# Substitutions in a minibinder against a Metamorphoovirus tail assembly chaperone

The target was the tail assembly chaperone from Metamorphoovirus.

Target sequence: MSAELPEGMDIDDVRAHAMSLGFIGALINLTSTFLTAEDGSAEESEAEDALDEYLERVLDMGAEVAGKLLLTFASLIVQVADQESVQAWFNDQASRIGPYLAEAGLMPEPEEPAGE

Starting binder sequence: PTKEERLMIKFKPFMAEIIVLVGEEYLKEHGEDNPELRKKIREIAEEFVEYFGGESFEAFIKLIKLL

The two are predicted to dock like this:
């Protein structure tokens, strides 16, 4: 496939994008392998083990790597999921826990009122 | 259980742990790492996965089937 740099992209952006695709790509491939393997086969067992090891590796790599995978996964979900439902849930959670997190200094200030 | 159900059983706790990892790093960076806030972070993560876990999983499976 073409690997030409899009106009306006530098090498660091390309590198970050490629790393993000690598993490989600591995998850997709391992999941697909498990789904397509014959039930009870050695292939199924090996795919499940490989998937389990991959998930543990991501968690072991730390928050920066896990966070990039989370952002990539969330972005893919938003493309296929109902964005209004996702936004409503986020707003509900923010209204319920926001004051607590703000008291601890861990949340940005609430959005301004009045549809501005 | 079906293969999709077995995957969902893996996927929900994985998503929760990722959120916890990110939240705990945020607490450490801000000097607020304590047991009460860690507990709140885990509760938020588990609630998110419970509320969106099924839809998120179904969206992911749809994506895989398109590829």
């Amino acid at each position: 496939m073409s690997a030409e740099l899009p106009e306006g992209m530098d090498i660091d952006d390309v590198r970050a994008h490629a790393m993000s695709l690598g993490f989600i790509g591995a998850l997709i491939n391992l999941t697909s392998t498990f789904l397509t393997a014959e039930d009870g086969s050695a292939e199924e067992s090996e795919a499940e083990d490989a998937l389990d090891e991959y998930l543990e590796r991501v968690l072991d790599m730390g928050a920066e790597v896990a966070g990039k995978l989370l952002l990539t996964f969330a972005s893919l979900i938003v493309q296929v999921a109902d964005q209004e439902s996702v936004q409503a849930w986020f707003n509900d959670q923010a209204s319920r826990i926001g004051p607590y997190l703000a008291e601890a200094g861990l949340m940005p200030e609430p959005e301004e009122p009045a549809g501005e | 259980p079906t293969k999709e159900e077995r995957l969902m059983i893996k996927f929900k706790p994985f998503m929760a742990e990722i959120i916890v990892l990110v939240g705990e790093e945020y607490l450490k960076e801000h000097g607020e790492d304590n047991p009460e806030l860690r507990k709140k972070i885990r509760e938020i993560a588990e609630e998110f996965v419970e509320y969106f876990g099924g839809e998120s999983f179904e969206a992911f499976i749809k994506l895989i089937k398109l590829l």

Every structure and binding outcome described here came from computational prediction, and none was measured.

## Y26->M, F52->I and F60->I

We began with Y26->M, F52->I and F60->I in the binder, and the modelled interaction got weaker. In the second helix, F60 had rested against target L27, I28, T31 and F73, whereas isoleucine reached only F73. I52 kept target W89 but lost V86, and M26, in the first helix, gave up the tyrosine's hydrogen bond to the backbone of target L106.

Removing aromatic rings probably left surface uncovered, though we could not blame any one substitution. The starting design remained our template, the best design so far.

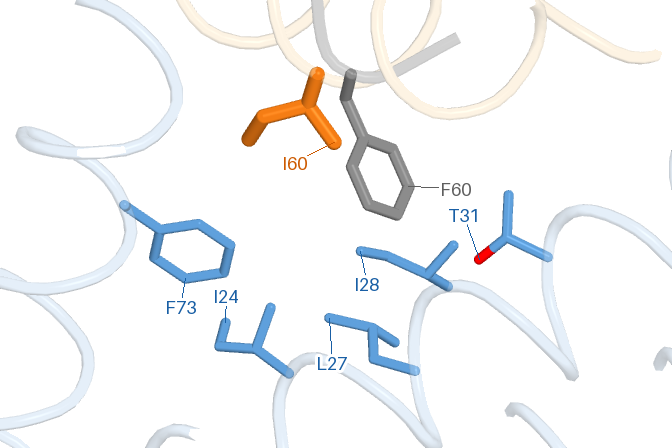
F60->I is shown near target L27, I28, T31 and F73, with the old side chain gray, the new one orange and target residues blue. These views use one predicted model apiece and draw its polar contacts as dashes; the text follows the consensus of the predictions, so the two can differ.

## S56->L and F60->Y

Together, S56->L and F60->Y were predicted to stabilize the complex. S56 had touched only target I77, while leucine also reached F73 and L76. Y60 stayed against target L27 and T31, losing I28 and F73, but added hydrogen bonds to T31 and the backbone of L27.

Tyrosine offers a hydroxyl on a greasy ring, which plausibly suited a nonpolar patch with polar partners at its edge. Either substitution could have supplied the gain, and both entered the template.

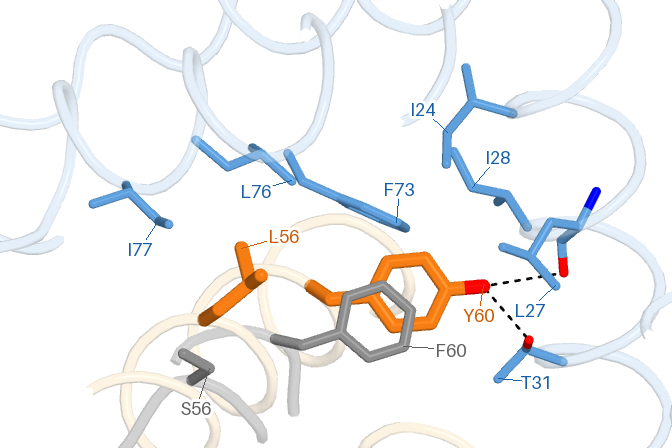
F60->Y and S56->L are shown with target L27, T31, F73, L76 and I77.

## F14->Y, L56->S and I64->Y

The combination of F14->Y, L56->S and I64->Y was computed to be strongly unfavorable. No reliable bound arrangement emerged, so we had only the old contacts to reason from. F14 had sat among target L55, V58, L59 and F73, where a hydroxyl might find no partner. Serine withdrew the leucine from target F73, L76 and I77, and tyrosine may have been too bulky for the place I64 held beside target I28, T31 and S32. We kept the template.

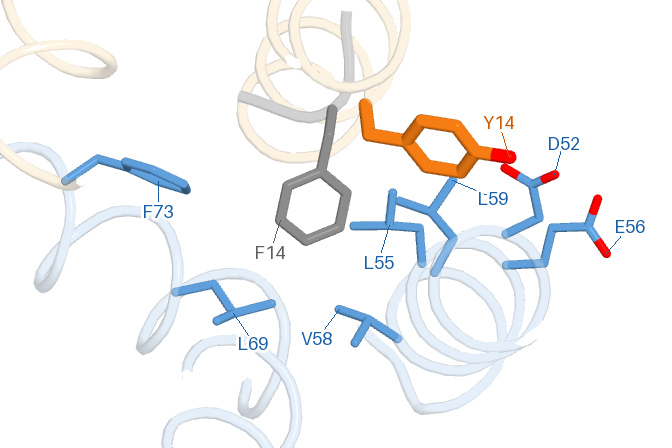
F14->Y is shown among target L55, V58, L59, L69 and F73.

## I18->R and L63->N

With I18->R and L63->N, the modelled interaction got much weaker, and the binder could not be placed with confidence. I18 had lain against target L59, A66 and L70, while L63 had only grazed the target, including I28 and L76. Both substitutions put polar groups toward greasy surfaces, and burying arginine's charge may have been especially costly. Neither was retained.

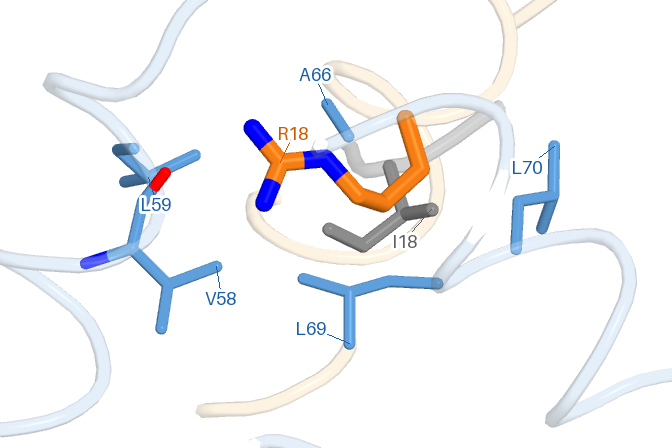
I18->R is shown beside target L59, A66 and L70.

## I64->V

On its own, I64->V was predicted to stabilize the complex. Near the end of the second helix, valine met the same target residues as isoleucine: I28, T31 and S32. The contacts therefore did not explain the gain. Perhaps a branched side chain one carbon smaller settled more easily against the target helix. V64 joined the template.

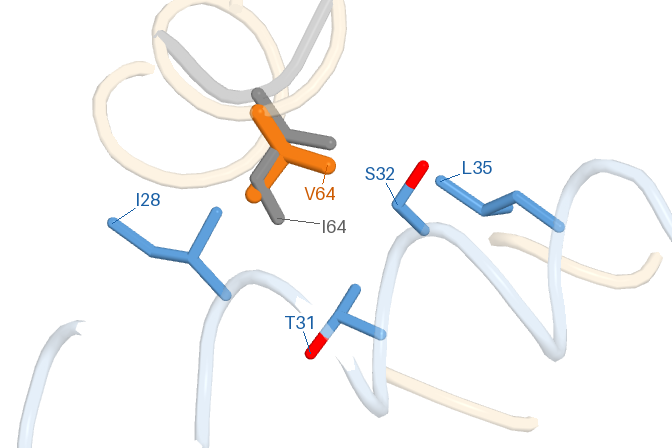
I64->V is shown with target I28, T31, S32 and L35, the old binder laid onto the new pose.

## T2->S and E25->D

The conservative pair T2->S and E25->D left the predicted interaction about the same. Neither threonine nor serine engaged the target consistently from the binder's opening loop, and D25 touched target A63 just as E25 had. Trimming these peripheral side chains apparently mattered little, and the template stood.

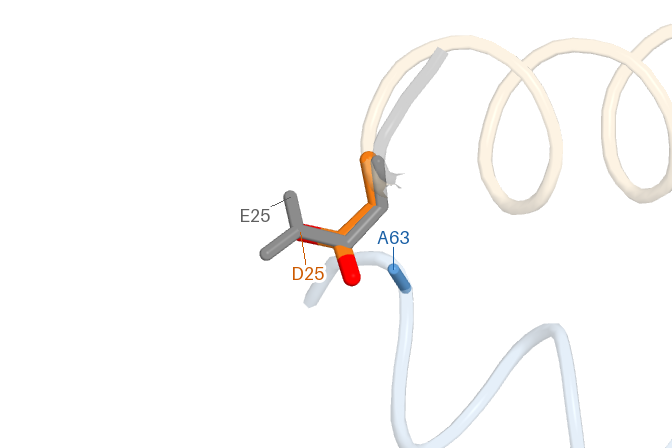
E25->D is shown next to target A63, with the old binder superimposed on the new pose.

## I18->A and L21->A

Next came I18->A and L21->A, which were predicted to destabilize the complex. I18 had covered target A66, L69 and L70, and alanine kept only A66. L21 had covered target L59, A63 and A66, and alanine kept only A63.

Binder M15 and I19 picked up contact with target L70, but that apparently did not make up for thinning two neighboring turns of the first helix at once. We set the variant aside.

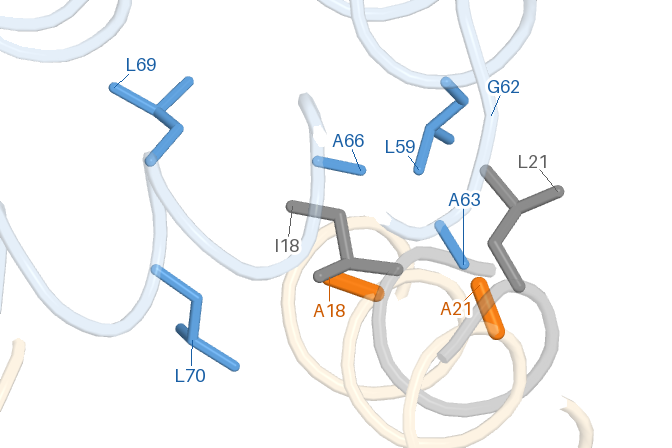
I18->A and L21->A are shown facing target L59, A63, A66, L69 and L70.

## I44->R and F48->I

I44->R with F48->I was computed to be roughly neutral. I44 had only brushed target A104 and L106, and arginine was similarly tentative near target Y100. F48 had leaned on target I97, while isoleucine found no lasting partner. That this loss went unpenalized suggested that this part of the second helix contributed little. The template was unchanged.

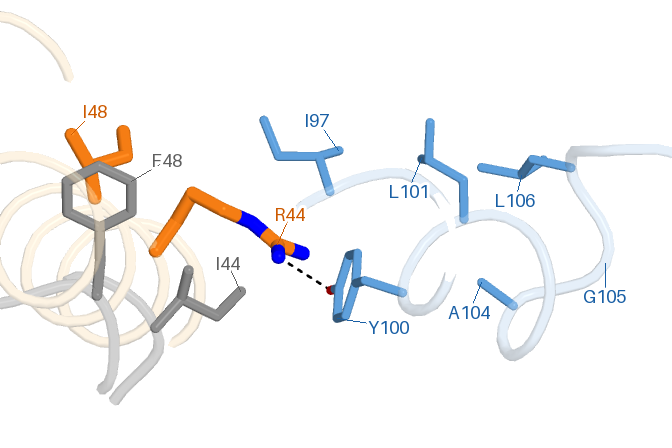
I44->R and F48->I are shown near target I97, Y100, A104 and L106.

## E55->Y and L56->A

The modelled interaction held about steady with E55->Y and L56->A. E55 had skimmed target W89, whereas tyrosine settled against target A81. In the current template, L56 made only glancing contact with target F73 and W89, and alanine sat against target I77.

So a large side chain at binder position 56 was not indispensable, although the new tyrosine may have offset a loss. We carried neither substitution forward.

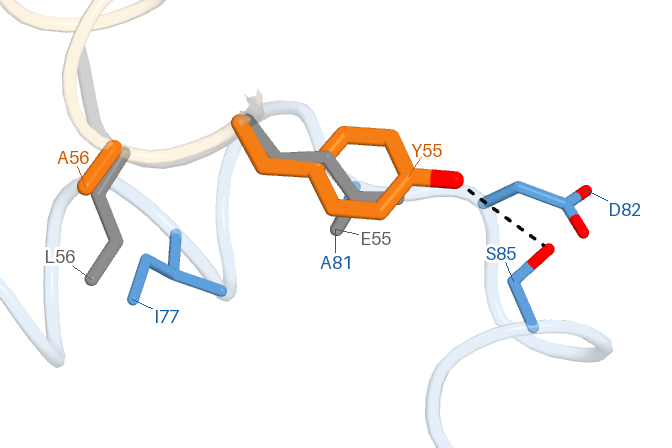
E55->Y and L56->A are shown with target I77 and A81, the old binder overlaid on the new pose.

## K10->F and I44->S

K10->F and I44->S were predicted to destabilize the complex severely. From the first helix, K10 had formed salt bridges with target E48 and D52. Phenylalanine could form neither and merely grazed target D52 and L55. Position 44 went from faint contact with target A104 and L106 to faint contact with I97.

Since that position had already tolerated arginine, the likelier cause was an uncharged ring replacing the lysine beside an acidic patch. The template stayed as it was.

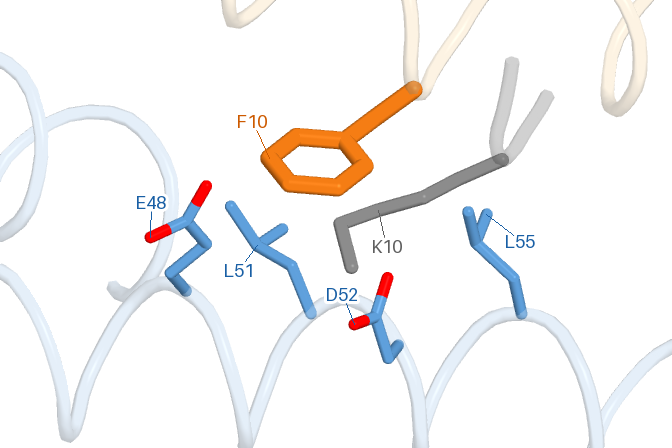
K10->F is shown opposite target E48, L51, D52 and L55.

## K10->R, E17->Q and L21->E

The variant with K10->R, E17->Q and L21->E was computed to be unfavorable. Arginine preserved the salt bridges to target E48 and D52, and Q17 touched target L59 as E17 had. The conspicuous change was at position 21, where leucine had lain against target L59, A63 and A66, and glutamate hardly reached them.

A carboxylate is a poor match for that nonpolar surface. This was another predicted loss involving L21, though never in isolation, and we kept the template.

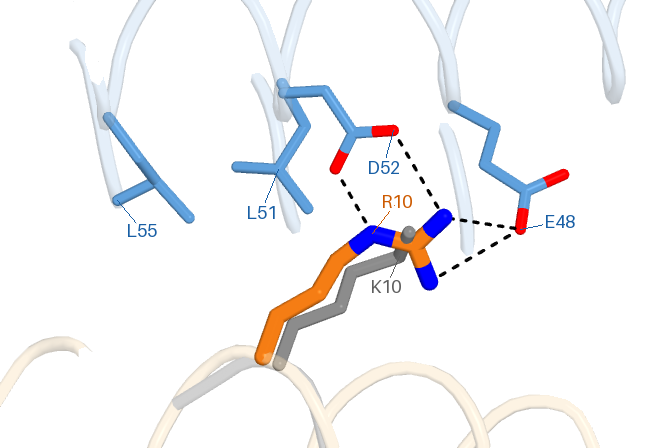
K10->R is shown with target E48 and D52, the old binder laid over the new pose.

## A59->K

A59->K made no appreciable difference to the modelled interaction. Alanine had scarcely touched target I77. Lysine stretched to target V80 and A81 and hydrogen-bonded to the V80 backbone, while binder L21 and V22 lost contact with target A66. The changes may have cancelled, or an exposed hydrogen bond may have been worth little in competition with water. A59 remained.

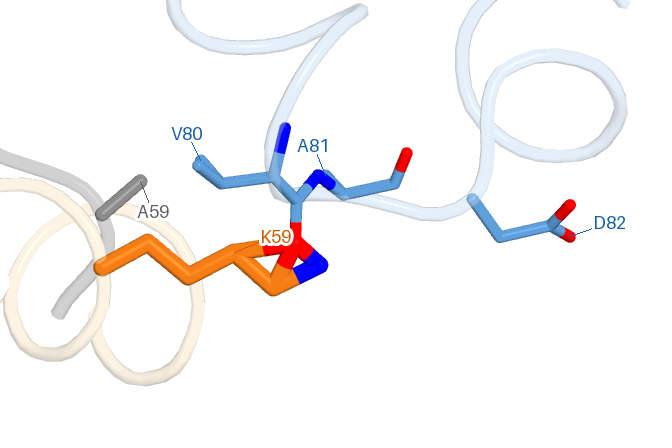
A59->K is shown near target V80, A81 and D82, with the old binder aligned to the new pose.

## L7->V, I18->A and F57->I

With L7->V, I18->A and F57->I, the modelled interaction got stronger. V7 kept the leucine's partners, target T31, F34 and L35. A18 retained only target L70 from the isoleucine's patch, and I57 lightly brushed target F73, where F57 had made no regular contact. Elsewhere, binder E4 gained target L35, and binder F11 gained target L51.

Smaller side chains may have let the first helix reseat itself. Notice that I18->A had also appeared in an unfavorable variant, but this time L21 was intact. All three substitutions entered the template, with the credit unassigned.

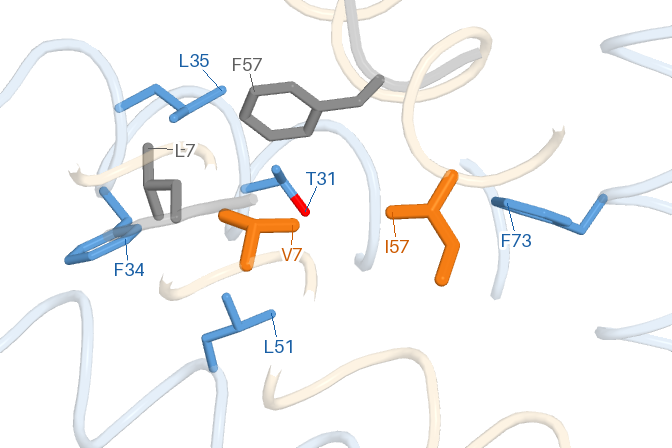
L7->V and F57->I are shown with target T31, F34, L35, L51 and F73.

## K3->L, R6->Y and K65->M

Taken together, K3->L, R6->Y and K65->M were computed to be about neutral. K3 had made salt bridges to target D39 and E44 and hydrogen bonds to the backbone of target F34 and A37. Leucine instead lay against target T31 and L35. R6 had paired with target E44 and E48, whereas tyrosine rested on target E48, L51 and L55 and hydrogen-bonded to D52. M65 lost the lysine's faint touch on target L35.

New packing and hydrogen bonds apparently compensated for the lost charge pairs. With no net gain, the template stood.

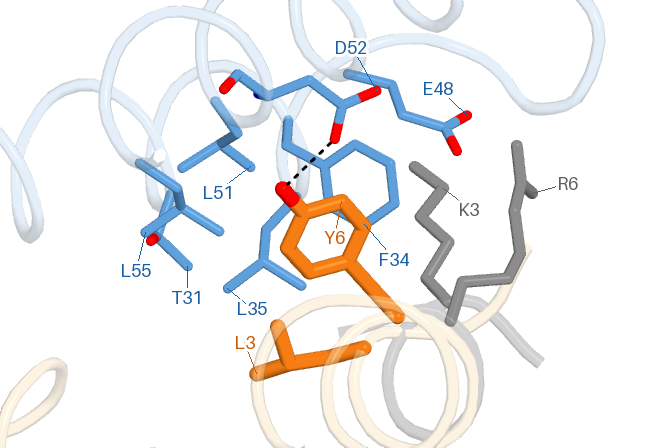
K3->L and R6->Y are shown with target T31, L35, E48, L51, D52 and L55, the old binder laid onto the new pose.

## E17->P and I19->V

E17->P and I19->V proved strongly unfavorable in the computation. Their own partners did not change: target L59 for position 17 and target L70 for position 19. Nearby, however, binder F14 lost target V58 and L69.

Proline lacks the backbone hydrogen that a helix relies on, so it may have distorted the first helix and shifted F14. We retained neither substitution.

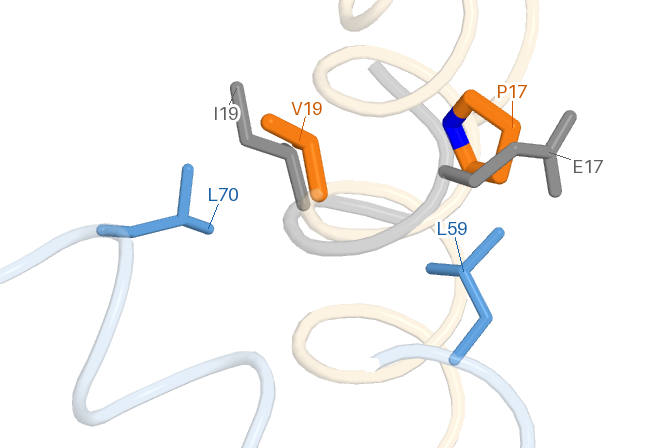
E17->P and I19->V are shown against target L59 and L70, the old binder superimposed on the new pose.

## L66->N and L67->M

At the binder's C-terminus, L66->N and L67->M were predicted to stabilize the complex. Position 66 had no persistent target partner before or after, and M67 touched target I28 as L67 had. Elsewhere, binder Y60 gained target I77, while binder A18 lost target L70.

These contacts offered no clear explanation. Asparagine may have suited a position away from the target, or flexible methionine may have fitted more easily. Both were carried forward.

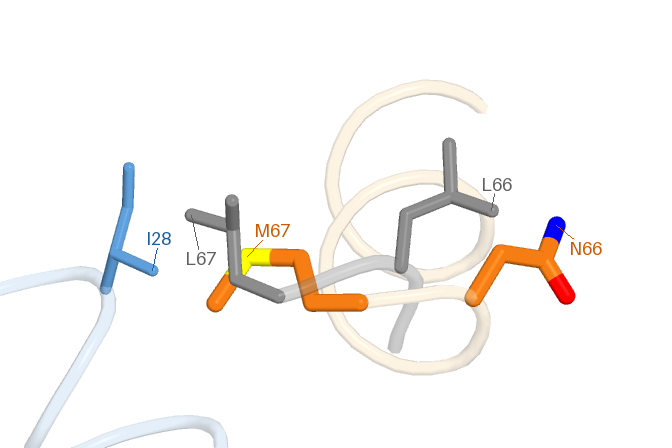
L67->M and L66->N are shown near target I28, with the old binder overlaid on the new pose.

## What this target wants from a binder

That last variant was the best overall. It carried L7->V, I18->A, S56->L, F57->I, F60->Y, I64->V, L66->N and L67->M. Its modelled interaction was much stronger than the starting design's, and its interface was predicted with confidence.

Final binder sequence: PTKEERVMIKFKPFMAEAIVLVGEEYLKEHGEDNPELRKKIREIAEEFVEYFGGELIEAYIKLVKNM

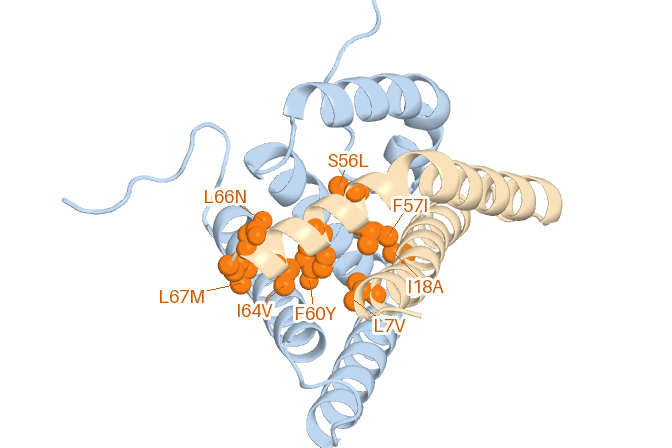
The whole final complex is shown with the target pale blue, the binder pale orange and the side chains that differ from the start as orange spheres.

Along the binder's first helix, the predictions favored a positive charge at position 10, facing target E48 and D52. K3 and R6 also paired with target acids, but could be replaced together by residues making other contacts. The nonpolar core came from binder V7, F11, F14 and L21, spread over target F34, L35, L51, L55, L59 and F73. Alanine at position 18 was acceptable in a design that kept L21.

On the second helix, the predictions favored tyrosine at position 60, hydrogen-bonding to target L27 and T31, and compact valine at position 64, the only gain traced to a single substitution. Nonpolar residues at binder positions 56 and 63 covered the surface around target I77, while positions 44, 48, 55 and 59 appeared more forgiving.

The predictions argued against losing the charge at binder position 10, placing polar or charged groups at 14, 18, 21 or 63, shrinking the ring at 60, adding bulk at 64, and putting proline inside the first helix. Each warning came from a variant with several substitutions, so each remains an inference.